# Fitting a minibinder to the helices of VapI

How can a small protein cover a greasy helical surface while also satisfying the charges and backbone groups around it? That is the problem posed by this site on VapI, a Lachnospiraceae plasmid maintenance system antidote protein containing an XRE-type HTH domain.

Target sequence: MKNIIKEETLGQRIKAARIRMGMTQEQLAEVMCIPKSTISAYENDKVDIKGSVLVELSKHLDTTPNYLLGLEGKEEDAYLKEINSLLAKITNIKIRRILKTQIEALVK

Starting 73-residue minibinder: SEEEIKEKIKKAIKVQETFEKHLKELKEDMKKNKDDPEEYIKQLKRMKRVHKYLMKLYFKIIKEEAEELEEEQ

A model of the two together, with the target as the first chain:
């Protein structure tokens, strides 16, 4: 996989994330409360996307604004960043133990 | 190797099943005797998201190894 991923546009990354989630443009438009034509315009790089809209898109597409903007390079690195941020906010001891056991089971 | 991939898939399934069991237990604990249910719910949401991202990373590793095996013919 050469440099094709690094050359993707914002719209192309939105489309890829939508397809990964198994959503049609109409379904994404519905959860975003905007017209389908606006989703199409975003995916085809026809219009600028406000930062607040980008944040909402990332939530519904299960990704991050930084990944969609191409700032993190790989989706895996974005996932790791989100995990570290979430772990810093988890203080419940039972929950921390469950997550530790999960991680240990996966790496062993 | 094909055996290694099968073992990782088994681990992933077991982790998912164990997680769902723990999540159910934690939700029941909340209903019994929690002083601050809003903060507890936030903690549960964070746990679910960590689990989701971990499983995505793990299955991506499995997919890449399976693709590598197919290329070796």
């Amino acid at each position: 996989m050469k440099n094709i991923i690094k050359e993707e546009t914002l719209g192309q990354r939105i489309k890829a994330a939508r397809i990964r989630m198994g959503m049609t443009q109409e379904q994404l438009a519905e959860v975003m409360c905007i017209p389908k034509s606006t989703i199409s315009a975003y995916e085809n790089d026809k219009v600028d996307i406000k930062g607040s809209v980008l944040v909402e898109l990332s939530k519904h597409l299960d990704t991050t604004p930084n990944y969609l903007l191409g700032l993190e390079g790989k989706e895996e690195d974005a996932y790791l960043k989100e995990i570290n941020s979430l772990l810093a906010k988890i203080t419940n001891i039972k929950i921390r133990r469950i997550l530790k056991t999960q991680i240990e089971a996966l790496v062993k | 190797s094909e055996e290694e991939i099968k073992e990782k898939i088994k681990k992933a399934i077991k982790v998912q099943e164990t997680f769902e069991k723990h999540l159910k237990e934690l939700k029941e604990d909340m209903k019994k005797n929690k002083d601050d249910p809003e903060e507890y719910i936030k903690q549960l949401k964070r746990m679910k998201r960590v689990h989701k991202y971990l499983m995505k990373l793990y299955f991506k590793i499995i997919k890449e190894e399976a693709e590598e095996l197919e290329e070796e013919q």

The binder's helix 2 lies along the target's Y79, I83, L86 and L99, while helix 1 covers the target's K94, I98, Q102 and L106. Every structure and every effect on binding described here comes from computation, not experiment. Each mutant is built on and compared with the reference, the best design so far.

## 1. Y53L and L57I

Suppose Y53L and L57I enter the binder. What happens to binding?

Result: It is predicted to improve.

On helix 2, L53 keeps the tyrosine's contacts with target Y79, E82 and I83 but leaves L86. I57 stays against target Y79 and L80 and leaves E76. Binder K52 also loses its salt bridge to target D62, so the contacts alone do not explain the gain. Both replacements are carried forward.

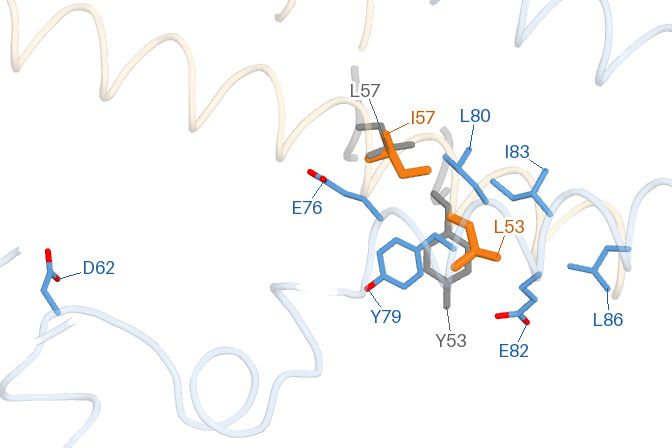
Y53L and L57I, with old side chains gray, new ones orange, and target residues including Y79, L80 and I83 blue. The close-ups each come from a single predicted structure, whose polar contacts are dashed; the text goes by what most predictions agree on, which may be fewer bonds.

## 2. L26E and Q43I

What do L26E and Q43I do to predicted binding?

Result: Decline, and a large one.

On helix 1, E26 keeps the leucine's neighbors and adds a salt bridge to target K94. On helix 2, Q43 hydrogen-bonds to the target backbone at K89, T91 and N92, whereas isoleucine merely rests against target I95. The pose shifts, plausibly because that polar anchor is gone.

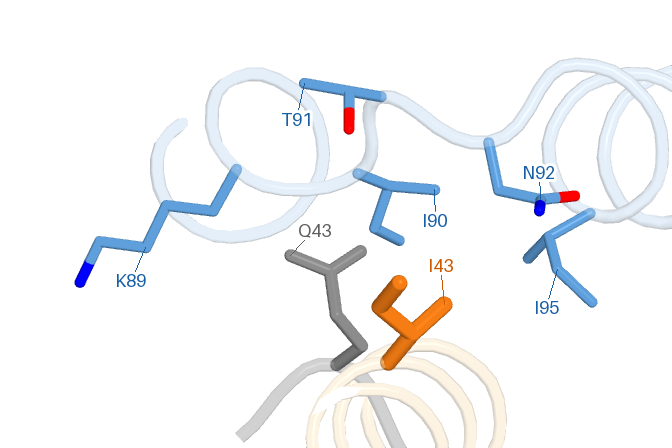
Q43I beside target K89, T91, N92 and I95.

## 3. F19Q and L54I

Does the F19Q, L54I mutant improve binding?

Result: No; predicted binding is neither better nor worse.

F19 on helix 1 only grazes target Q102, while glutamine hydrogen-bonds to it. On helix 2, I54 keeps the leucine's contact with target I103 but loses I83. A gain and a loss may cancel, or both may matter little. The reference stands.

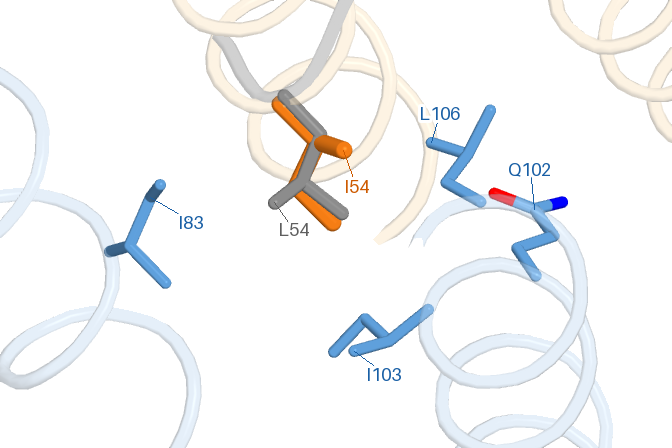
L54I among target I83, Q102, I103 and L106.

## 4. V15T and L44P

Where does the V15T, L44P mutant land relative to the reference?

Result: Far below it in predicted binding.

In the reference, binder V15 lies against target Q102 and L106, and binder L44 just brushes target I95. The mutant cannot be placed reliably. Proline probably disrupts helix 2, and threonine brings a hydroxyl to a largely nonpolar contact.

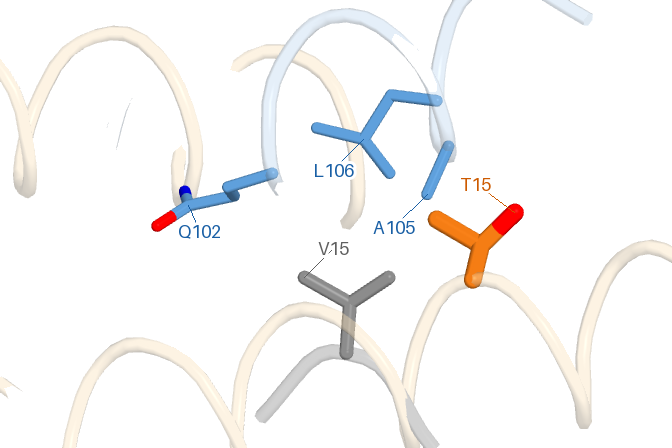
V15T laid onto the reference pose, near target Q102, A105 and L106.

## 5. R46F and L53M

Suppose we introduce R46F and L53M. How does binding respond?

Result: It is expected to weaken sharply.

F46 covers target L86, K89 and I90 as arginine does, but cannot hydrogen-bond to the K89 backbone. M53 keeps target E82 and I83 and loses Y79, while binder I57 loses target L80. Looser packing here may be responsible, as may the rigid ring at binder position 46.

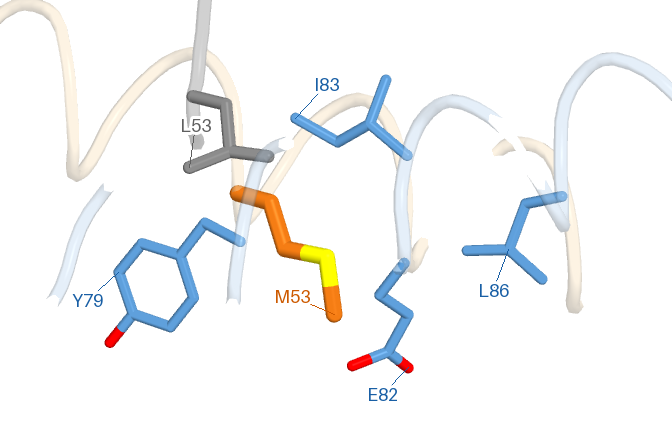
L53M with target Y79, E82, I83 and L86.

## 6. F19S and M47F

Which word describes the modelled effect of F19S and M47F on binding?

Result: Decline.

S19 gains a hydrogen bond to target Q102, and F47 on helix 2 adds target I98 to the methionine's partners, I95 and L99. Binder M55 reaches target L106, though binder K11 loses its bond to the backbone of target A105. These mostly added contacts offer no clear explanation.

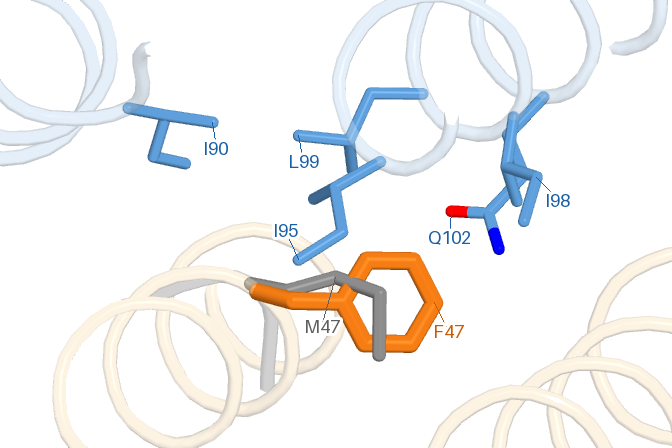
M47F facing target I95, I98 and L99.

## 7. R49T and L53G

Are R49T and L53G an improvement?

Result: No, a large predicted regression.

R49 on helix 2 normally pairs with target E82 and leans on L86, while binder L53 meets target Y79, E82 and I83. No dependable pose emerges for the mutant. Threonine lacks the charge, and glycine has no side chain and favors helices poorly, so either could contribute.

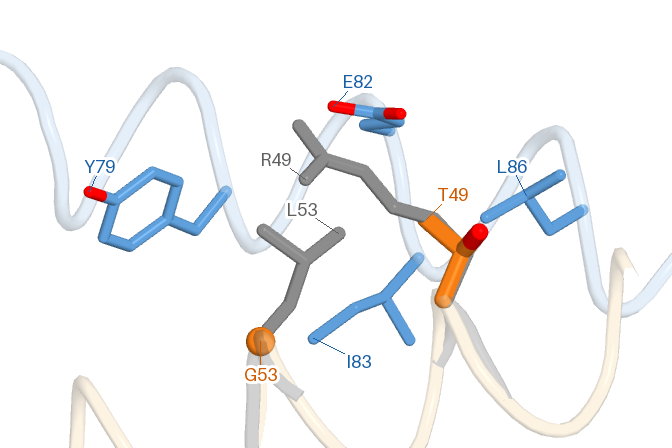
R49T and L53G laid onto the reference pose, with target Y79, E82, I83 and L86.

## 8. K11E and L53Q

Where do K11E and L53Q place the binder against the reference?

Result: Far below it in computed binding.

K11 on helix 1 donates hydrogen bonds to the target backbone at A105 and K108, which glutamate cannot do. Glutamine puts a polar amide where binder L53 meets target Y79 and I83. Both are plausible liabilities, but the mutant's placement is too uncertain to read contacts from.

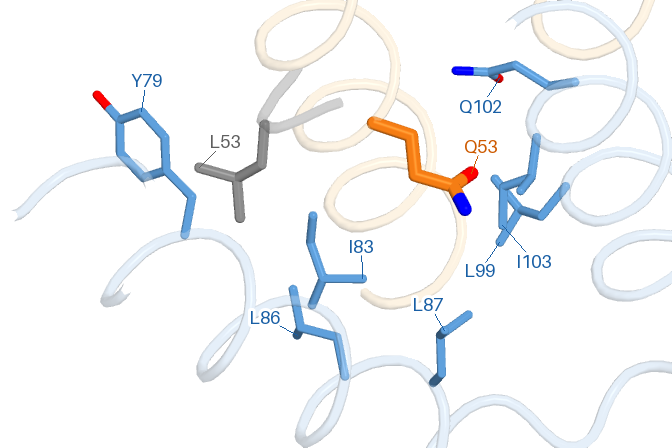
L53Q laid onto the reference pose, with target residues including Y79, I83 and L86.

## 9. R46M and I61R

Suppose the binder takes R46M and I61R. What becomes of binding?

Result: It is predicted to strengthen.

M46 gives up the arginine's backbone hydrogen bond yet still covers target L86, K89 and I90, so that bond appears dispensable. Farther along helix 2, I61 has no steady partner, whereas R61 forms a salt bridge with target E76. Binder K60 moves from that glutamate to pair with target E75. Charge matching may explain the gain, though neither replacement is tested alone. This mutant becomes the reference.

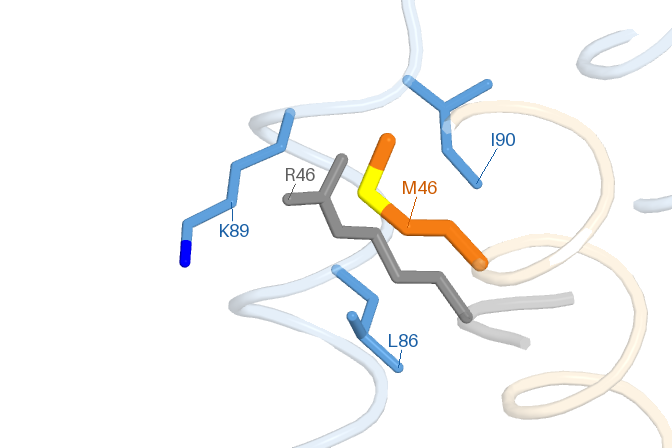
R46M against target L86, K89 and I90.

## 10. E68R and E72A

What binding change is expected from E68R and E72A?

Result: None.

Both positions lie near the end of helix 2 and have no lasting target contact before or after. Making this tail more positive seems to offer little, and the reference stays.

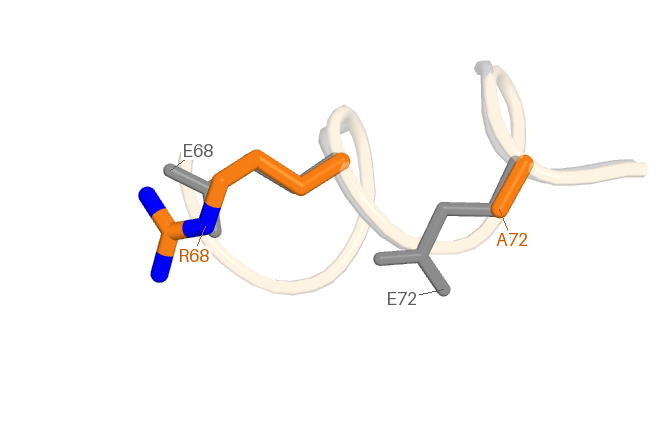
E68R and E72A, with no target residue close enough to draw.

## 11. L44I and K60M

Do L44I and K60M improve binding?

Result: No; modelled binding is about the same.

Binder position 44 skims target I95 with either side chain. M60 trades the lysine's salt bridge for packing against target E75, E76 and Y79, perhaps an even exchange. Neither replacement is kept.

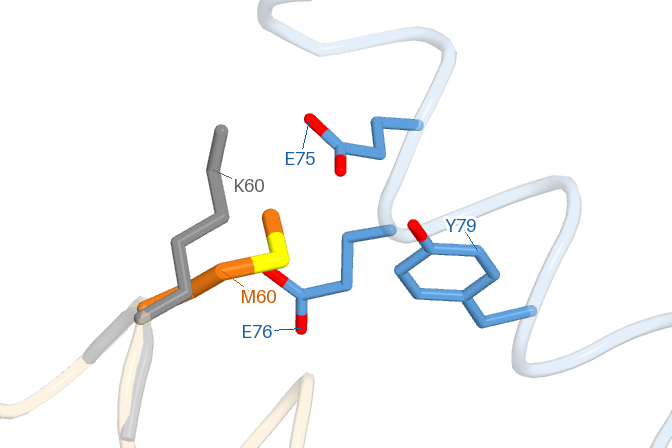
K60M with target E75, E76 and Y79, the old binder laid onto the new pose.

## 12. E39K and Q43E

Where does the E39K, Q43E mutant stand against the reference?

Result: On par in predicted binding.

On helix 2, K39 hydrogen-bonds to target T91, where E39 has no regular partner. E43 loses the bond to target K89 but keeps those to the T91 and N92 backbone, stays against I90 and adds a bond to T91. Unlike isoleucine, glutamate appears to preserve the grip on this loop. The reference is unchanged.

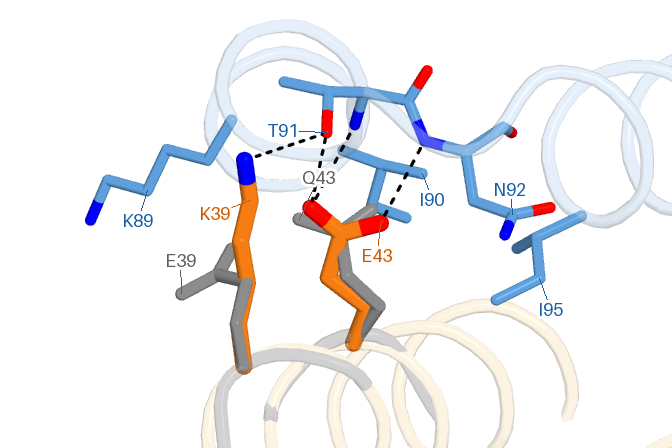
E39K and Q43E near target I90, T91 and N92, the old binder laid onto the new pose.

## 13. R49M and I57M

Suppose we make R49M and I57M. What happens to binding?

Result: It is predicted to weaken.

M49 still touches target L86 but loses the salt bridge to E82. M57 keeps the isoleucine's current neighbors, target E76, Y79 and L80. The missing charge pair is the visible suspect, although methionine's flexibility may also cost something.

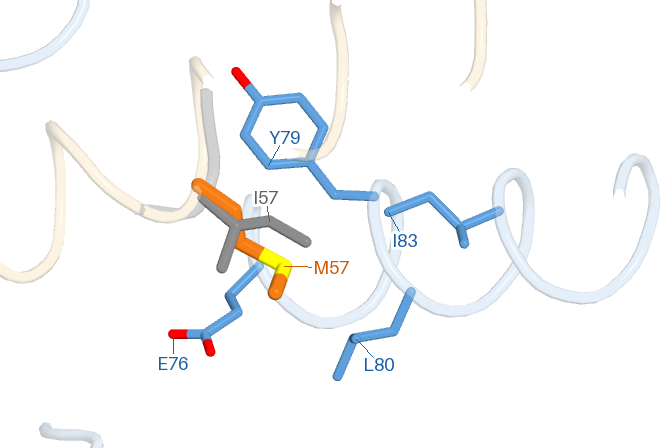
I57M with target E76, Y79 and L80, the old binder laid onto the new pose.

## 14. L53W and I57N

What word sums up the computed effect of L53W and I57N on binding?

Result: Decline, and a steep one.

W53 keeps target Y79 and I83 and exchanges E82 for L80. The small, polar N57 loses steady contact altogether. Binder V50 gains target I83 and L87, but binder L54 leaves target I83 and Q102, and binder R61 loses its salt bridge. The pair seems to reseat helix 2 unfavorably.

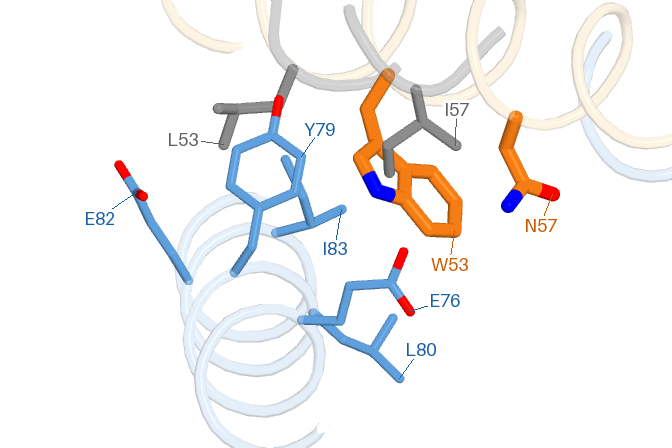
L53W and I57N among target E76, Y79, L80 and I83.

## 15. F19L and I57F

Is the F19L, I57F mutant an improvement?

Result: No, a severe regression in predicted binding.

L19, like phenylalanine, scarcely reaches target Q102, and F57 retains target E76, Y79 and L80. Elsewhere, binder H51 and L54 lose packing against target Q102, and binder E64 approaches the like-charged target E76. The bulky ring may be disturbing the fit at a distance.

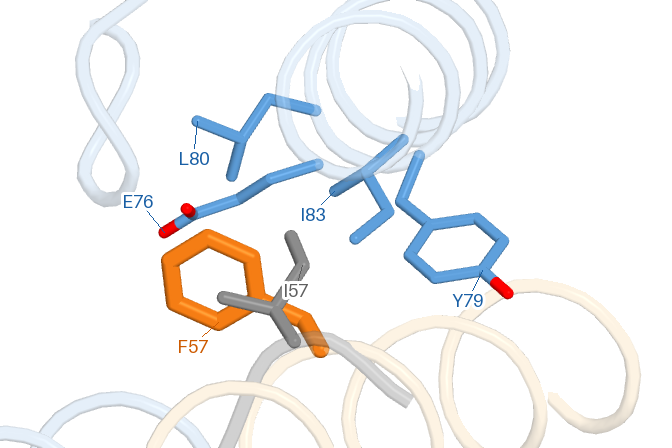
I57F beside target E76, Y79, L80 and I83.

## 16. K11P and M55F

Where do K11P and M55F land relative to the reference?

Result: Below it in expected binding.

P11 loses the lysine's hydrogen bonds to the target backbone at A105 and K108, and may distort helix 1. On helix 2, F55 touches target L106 just as methionine does. Proline is the likelier cause, though its effect is not isolated.

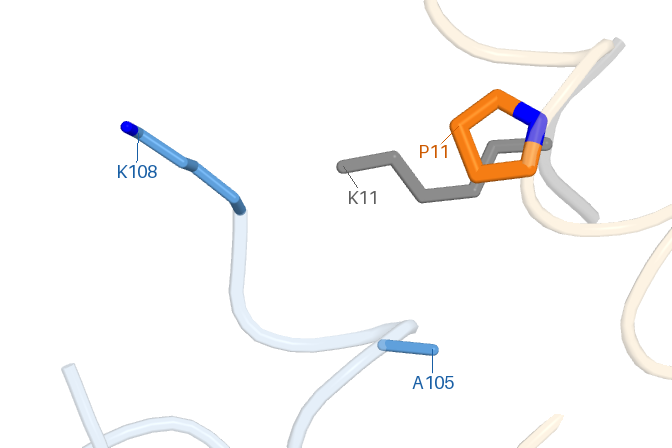
K11P near target A105 and K108.

## What does this target want?

The best design is mutant 9, which carries R46M, Y53L, L57I and I61R and is predicted to bind better than the start, with a confidently modelled interface.

Final sequence: SEEEIKEKIKKAIKVQETFEKHLKELKEDMKKNKDDPEEYIKQLKMMKRVHKLLMKIYFKRIKEEAEELEEEQ

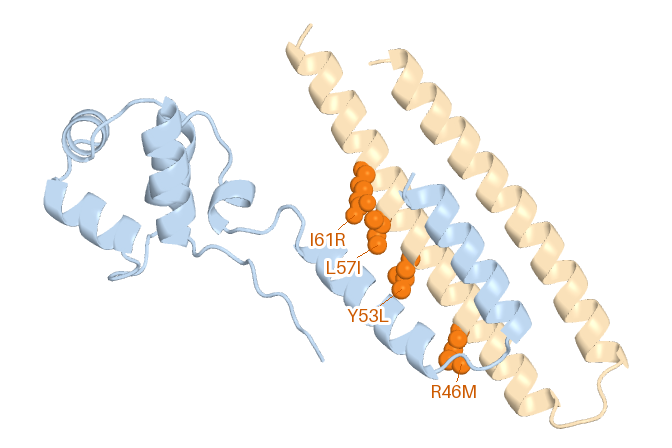
The final complex, target pale blue and binder pale orange, with R46M, Y53L, L57I and I61R as orange spheres.

The predictions favor a nonpolar stripe of moderately sized side chains on binder helix 2: M46, M47, V50, L53, L54 and I57. Binder V15, H22, L26, M55 and Y58 extend the covered surface. Leucine at 53 with isoleucine at 57 is the best pairing tried against target Y79, L80 and I83.

Around that stripe, they favor matched polar groups: a donor at binder 11 for the target backbone, glutamine or glutamate at binder 43 for the target's T91 loop, and positive charges at binder 49 and 61 for target E82 and E76. Binder D29 and H51 supply partners for target K94 and Q102, though neither is varied.

They disfavor proline or glycine in the binder's helices, aromatic rings at 46, 47, 53 or 57, and polar amides at 53 or 57. Because every mutant pairs two replacements, each preference remains an inference.